Student: What are we starting with, and how does it sit?

Tutor: The target is the sulfur carrier protein ThiS, from Actinomycetota: MEVRINGDWRTFPDGTTVAGLLEALGTAPRGIAVALDGEVVRRGDWAEVVVPAGARLEILTAVQGG

The binder is a nanobody, numbered sequentially along its chain: QVQLQESGGGLVQAGGSLRLSCAASGSTDNIIEEGWYRQAPGKQRELVAVIVLIWTKYADSVKGRFTISRDNAKNTVYLQMDSLRPEDTAVYYCNALDDGIPDKEYWGQGTQVTVSS

Predicted structure:
């Protein structure tokens, strides 16, 4: 399936979760927030939320202390 | 360690409004997710609203009626509840996730909201 991540299209296996996607990207799980189609995906839900084809995923670093 | 203190619950008539507050104290620098959950008698606890950075998410049952917001200077998260209905009756818990090593989730003690018809 194809998903748009921070404006760039990427291809992942069907059924890839948010957690699986972050792992494949090599993104450290600390200090980040994830939104799917404009709605936040809670950290506790990353392993259960399957990213649908054509979704818009946004990954931001939490800006705290600096 | 983080302490969460809810306030603002009470009894209100249907159609009314309440504002819940959740003040966080202690080592709050690594808090990254904050939210409100509720649990009615005999039901599972459900997410009401969550705020992370600039993004929010609401339960479908409260969209358009409830608003989550944050005052960073006071380390306080609010839940503005408008157009209250009897089915909103529940204990409301605030929740915070600390992005430390390991991650740690904190809960308040809960505040009762009762909406009479």
């Amino acid at each position: 399936m194809e998903v748009r991540i921070n404006g760039d299209w990427r291809t992942f296996p069907d059924g890839t979760t948010v957690a699986g996607l972050l792992e494949a990207l090599g993104t450290a799980p600390r200090g980040i927030a994830v939104a799917l189609d404009g709605e936040v995906v809670r950290r506790g839900d990353w392993a259960e939320v399957v990213v649908p084809a054509g979704a818009r995923l946004e990954i931001l670093t939490a800006v705290q202390g600096g | 360690q983080v302490q969460l203190q809810e306030s603002g619950g009470g009894l209100v008539q249907a159609g009314g409004s309440l504002r819940l507050s959740c003040a966080a104290s202690g080592s709050t620098d690594n808090i990254i997710e904050e939210g409100w959950y509720r649990q009615a008698p005999g039901k599972q606890r459900e997410l009401v609203a969550v705020i992370v950075l600039i993004w929010t998410k609401y339960a479908d049952s409260v969209k358009g009626r409830f608003t989550i917001s944050r005052d960073n200077a006071k380390n306080t998260v609010y839940l503005q509840m408008d157009s209250l209905r009897p089915e909103d009756t529940a204990v409301y818990y605030c929740n915070a996730l600390d992005d430390g090593i390991p991650d740690k989730e904190y809960w308040g003690q809960g505040t009762q909201v009762t909406v009479s018809s």

Every structure here, and every change in binding, is computed rather than measured. The binder's CDR2 lays V52, L53 and W55 on a largely hydrophobic patch of strands, including target A33, V40 and L60. Binder E33, Y37, L47 and V50 surround target R42, while K57 and K63 meet target E39. In CDR3, D99 and D103 form salt bridges with target R43.

Student: What does I32→F do in the binder's CDR1?

Tutor: It is predicted to be harmful. The isoleucine only grazes target I32 and R43. A rigid ring may be hard to accommodate in this setting, but the candidate's placement is too uncertain to tell.

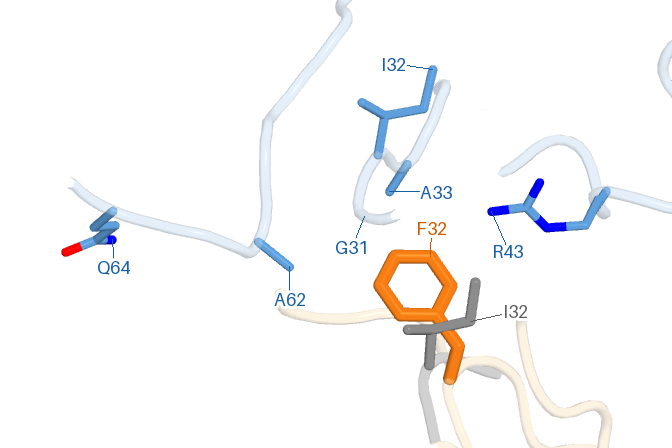
I32→F near target G31, I32 and R43, with the old side chain gray, the new one orange and target residues blue. Dashes in these pictures mark polar contacts in a single prediction; the text counts only contacts that most of the models share.

Student: And K57→Y + I101→E?

Tutor: That pair is also predicted to be harmful. K57 lies against target E39, and I101 against target R30. Tyrosine gives up a positive charge beside an acid, while glutamate might suit the arginine, but no reliable binding mode emerges to separate their effects.

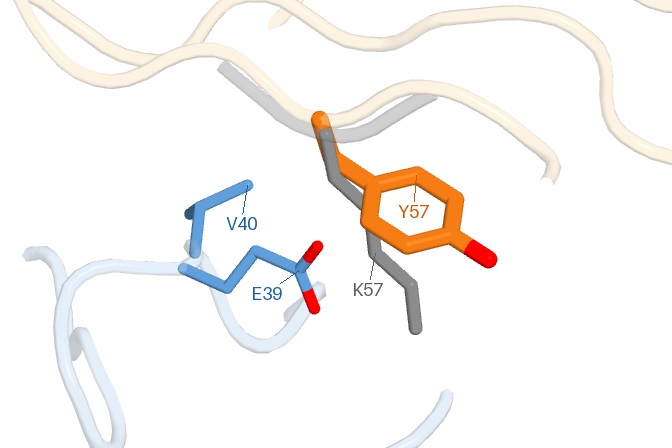
K57→Y near target E39 and V40, with the candidate laid onto the earlier pose.

Student: How about K57→R + L97→I?

Tutor: Harmful, by prediction. Arginine keeps the charge near target E39, and isoleucine reshapes the side chain resting on target R43. Shape may matter at either site, though the new contacts are unresolved.

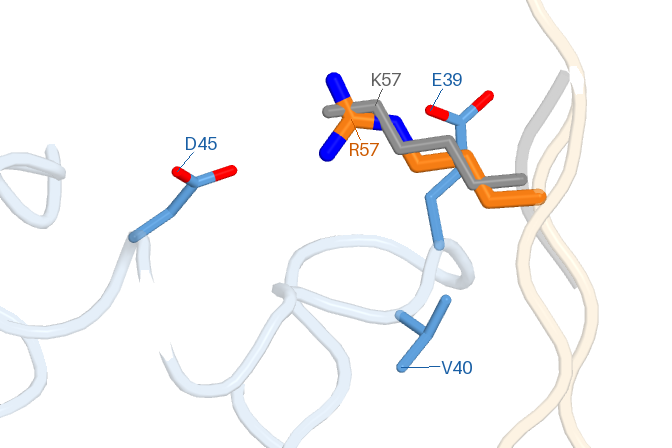
K57→R near target E39, V40 and D45.

Student: What about I31→V + D99→Q?

Tutor: This is predicted to be harmless, with no gain either. Binder I31 has no lasting contact. D99 touches target R30, hydrogen-bonds to the G31 backbone and pairs with R43. Glutamine could still hydrogen-bond without the charge, but the candidate cannot be placed confidently.

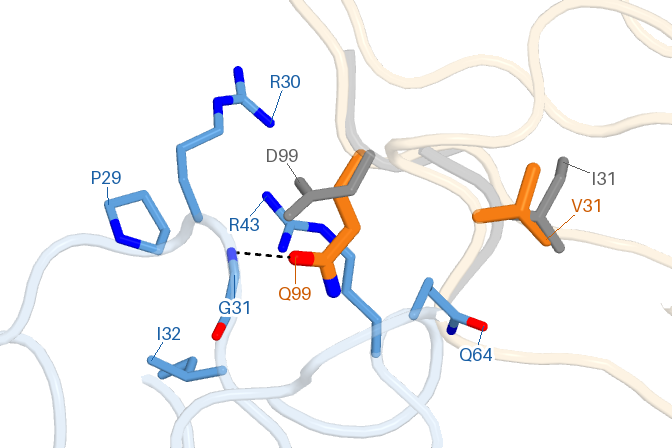
I31→V + D99→Q, with target R30, G31 and R43.

Student: What comes of V52→T + T56→I in CDR2?

Tutor: The prediction is that it is harmful. V52 sits on target A33 and V40, whereas T56 just brushes E39 and V40. A hydroxyl on that greasy patch could be costly, but the pose is doubtful and neither edit is isolated.

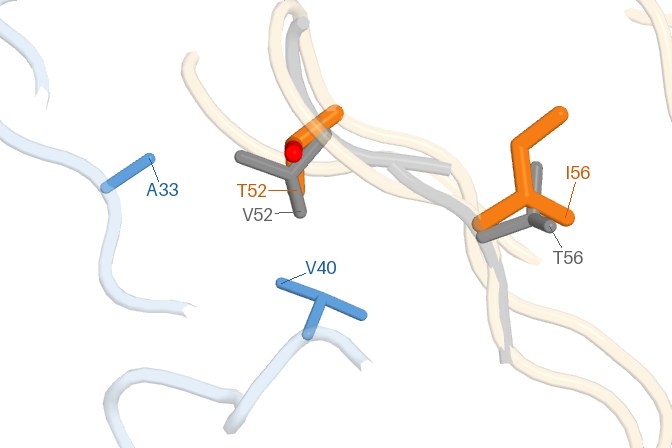
V52→T + T56→I, with target A33 and V40 and the candidate laid onto the earlier pose.

Student: And D99→V alone?

Tutor: It is predicted to be harmless. Valine's side chain can form neither a salt bridge with target R43 nor a hydrogen bond to G31, so the aspartate seems dispensable here. What replaces its contacts is unclear.

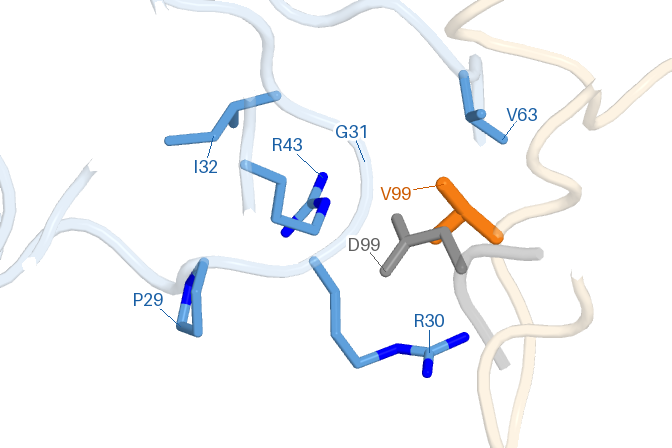
D99→V near target R30, G31 and R43.

Student: How does D99→N + D103→Q fare?

Tutor: Together they are predicted to be harmful. Both acids that pair with target R43 become neutral amides. Since other neutral residues at 99 are tolerated, losing D103, or both charges at once, is a plausible cause, although the pose is unsettled.

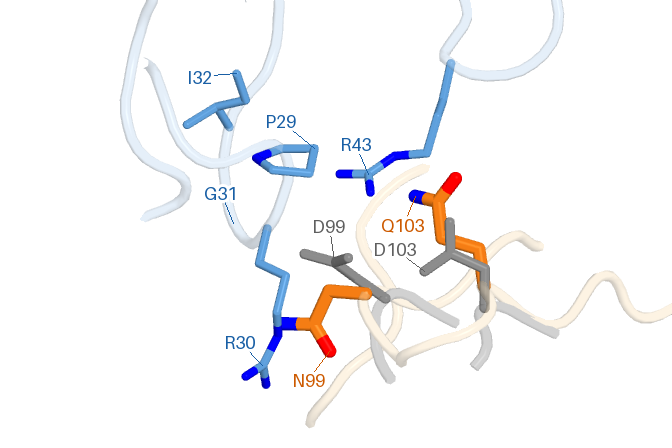
D99→N + D103→Q near target R30, G31 and R43, with the candidate laid onto the earlier pose.

Student: What about I101→V in CDR3?

Tutor: Predicted binding hardly moves, so it is harmless. Isoleucine rests on target R30 and the shorter valine only skims it, suggesting that this contact contributes little.

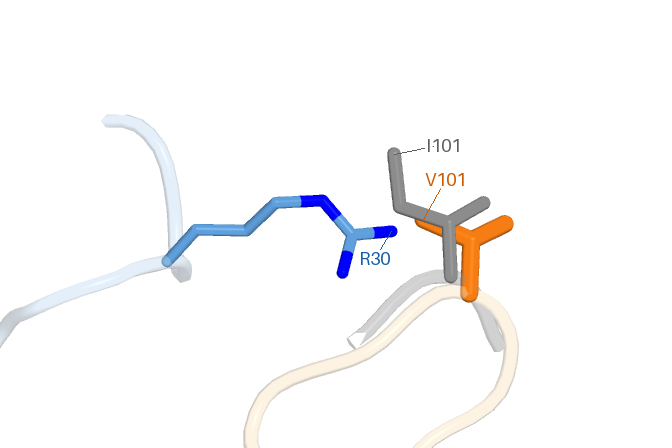
I101→V beside target R30.

Student: And I32→V?

Tutor: This too is predicted to be harmless. The isoleucine's touch on target I32 and R43 is light, so trimming it may sacrifice little. The valine's own position is uncertain.

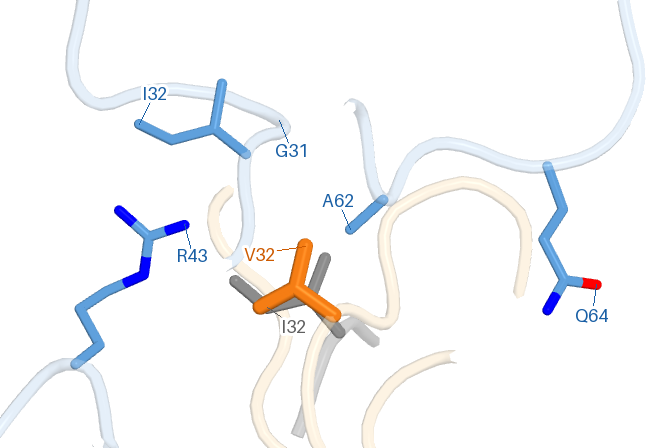
I32→V near target G31, I32 and R43.

Student: What happens with L53→R + K57→F?

Tutor: The pair comes out as harmful in the prediction. L53 covers target A33, L60 and A62, a nonpolar surface ill suited to a charge, and phenylalanine removes the charge beside target E39. Either could be responsible, and no dependable pose settles it.

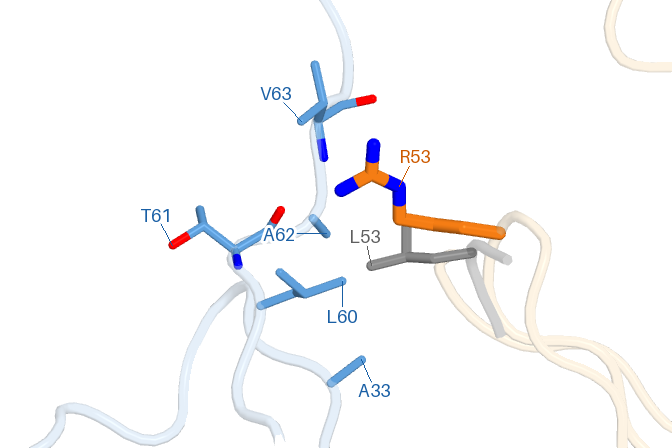
L53→R near target A33, L60 and A62, with the candidate laid onto the earlier pose.

Student: What about I31→L?

Tutor: It is expected to be harmless, as fits a residue with no regular hold on the target, though this pose is also unclear. The starting design remains the current lead.

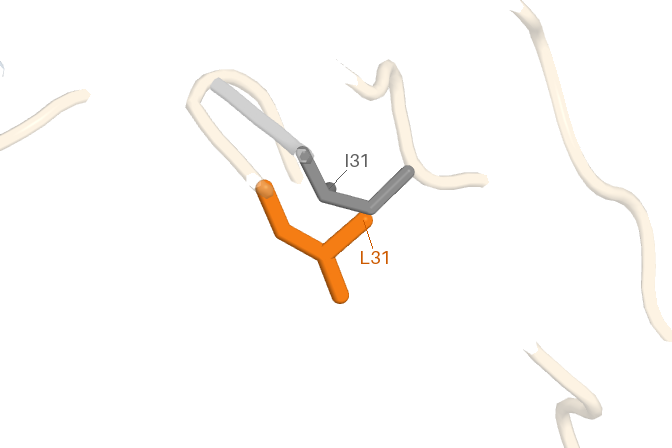
I31→L, with no target residue close enough to draw.

Student: And I54→G + D99→E?

Tutor: This candidate is predicted to be helpful and becomes the current lead. I54 only grazes target L60, and glycine makes no steady contact. E99 keeps the aspartate's interactions with target R30, G31 and R43. Nearby, binder L53 picks up target I32, while W55 gains G38 and leaves A33 and V34. Glycine may let CDR2 resettle, or glutamate's longer reach may help, but neither can take the credit alone.

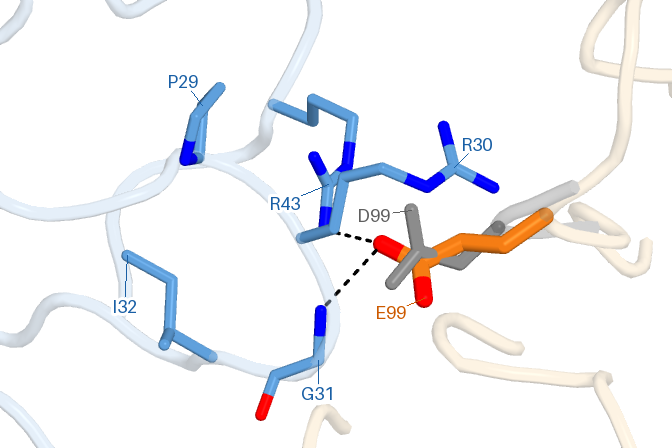
D99→E near target R30, G31 and R43.

Student: What does Y58→K do to that lead?

Tutor: It is predicted to be harmless and is not carried forward. Both side chains merely skirt target E39, so the added charge probably has little chance to pair.

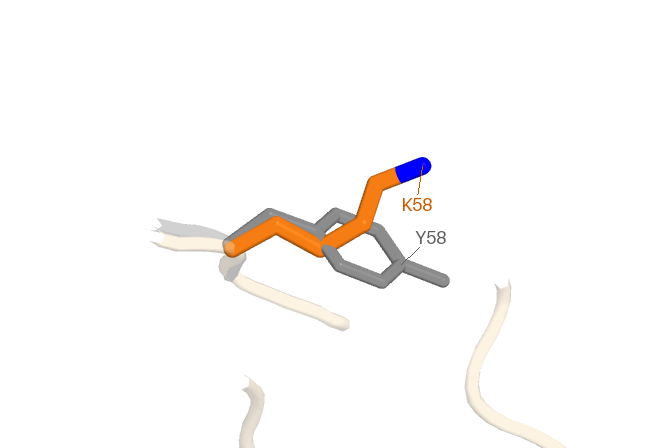
Y58→K, with no target residue close enough to draw.

Student: How about V50→A?

Tutor: That edit is predicted to be harmful. Alanine still touches target R42, but presumably supports its long side chain less fully than valine. Binder E33 gains contact with target R43, while L53 loses target I32.

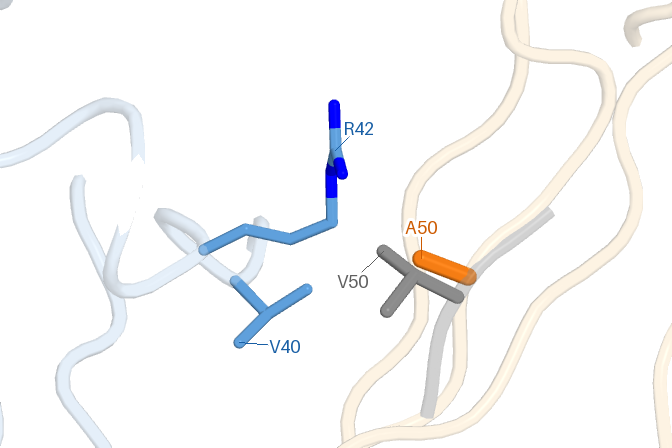
V50→A near target V40 and R42.

Student: And W55→L?

Tutor: Helpful, according to the prediction, and it joins the current lead. Tryptophan spreads across target A35, G38, V40, E58 and L60, whereas leucine keeps to V40 and L60. Binder L47 also leaves target R42. A shorter contact list does not explain a gain, but a compact aliphatic side chain may fit this patch more comfortably.

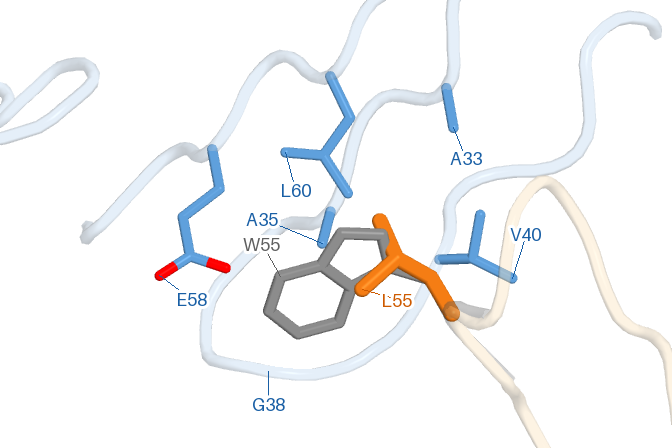
W55→L among target A35, G38, V40, E58 and L60.

Student: What about I32→F + I101→P?

Tutor: It is predicted to be very harmful. In the current lead, binder I32 lies on target G31, but the phenylalanine meets R43 instead. Neither residue at 101 holds the target. Binder L97 loses R43, and E99 gains a salt bridge to target R30 as D103 loses one. Proline may distort CDR3, though the ring could contribute too.

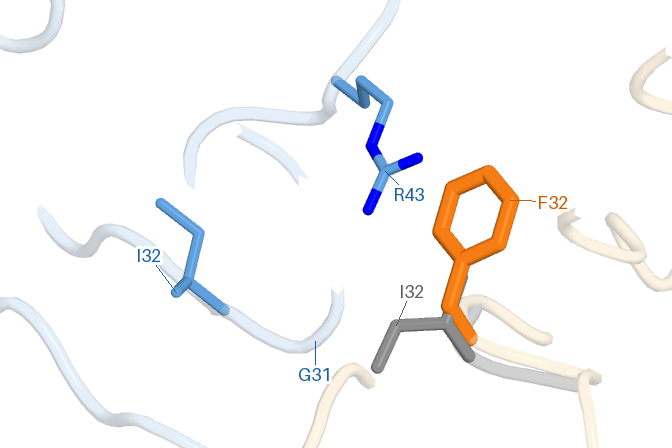
I32→F near target G31, I32 and R43.

Student: And I32→F + E34→M?

Tutor: This combination is predicted to be helpful and becomes the current lead. F32 keeps target G31 and adds A62, small residues that leave room for a ring. Binder L55 adds target A33 and A35, D103 bridges to R43, and L53 loses target I32. Position 34 has no steady contact before or after, so any effect there is probably indirect. Given its other outcomes, phenylalanine's value seems to depend on its surroundings.

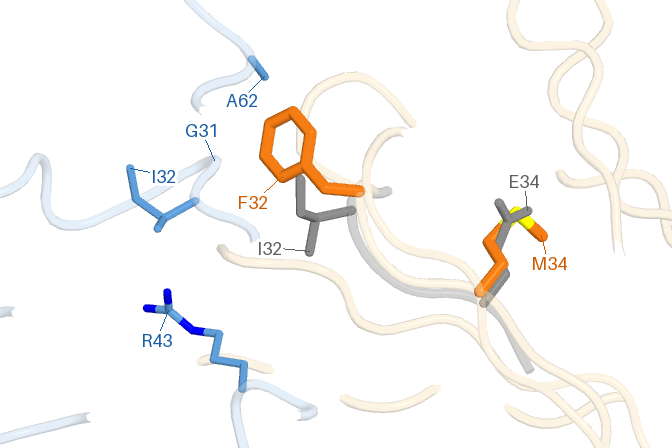
I32→F + E34→M, with target G31, I32, R43 and A62.

Student: Which design is best overall?

Tutor: That last one, carrying I32→F + E34→M + I54→G + W55→L + D99→E. Its predicted binding is far better than the start's, and its modelled interface is confident: QVQLQESGGGLVQAGGSLRLSCAASGSTDNIFEMGWYRQAPGKQRELVAVIVLGLTKYADSVKGRFTISRDNAKNTVYLQMDSLRPEDTAVYYCNALDEGIPDKEYWGQGTQVTVSS

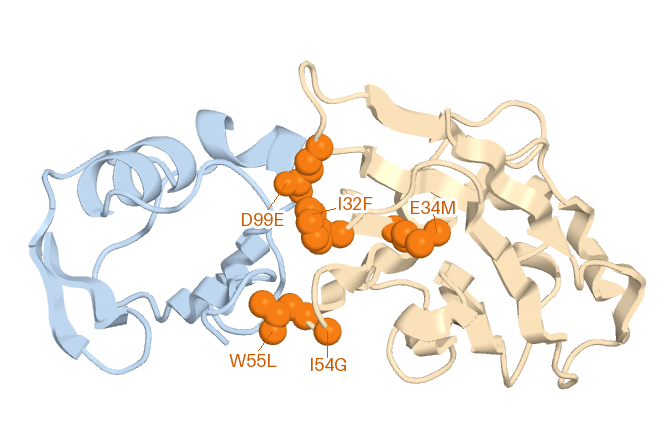
The final complex, with the target pale blue, the binder pale orange and side chains that differ from the start as orange spheres.

Student: So what does this target want from a binder?

Tutor: The predictions favor aliphatic side chains at binder 52, 53 and 55 over target A33, V40 and L60, with leucine preferred to tryptophan at 55. Beside them, the T56 backbone hydrogen-bonds to that of target V40.

They also favor acids and nonpolar support around the target's arginines. Binder E33 and E105 pair with R42, backed by Y37 and V50, while E99 and D103 pair with R43, backed by L97. Binder lysines at 57 and 63 complement target E39. F32 suits target G31 and A62 in the final setting, with M34 and G54 present, and positions 31 and 58 tolerate the edits tried.

They disfavor shrinking V50 to alanine and neutralizing both 99 and 103. Polar residues at 52 or 53, replacements for K57 and proline at 101 also look best avoided, although each appears only alongside another edit.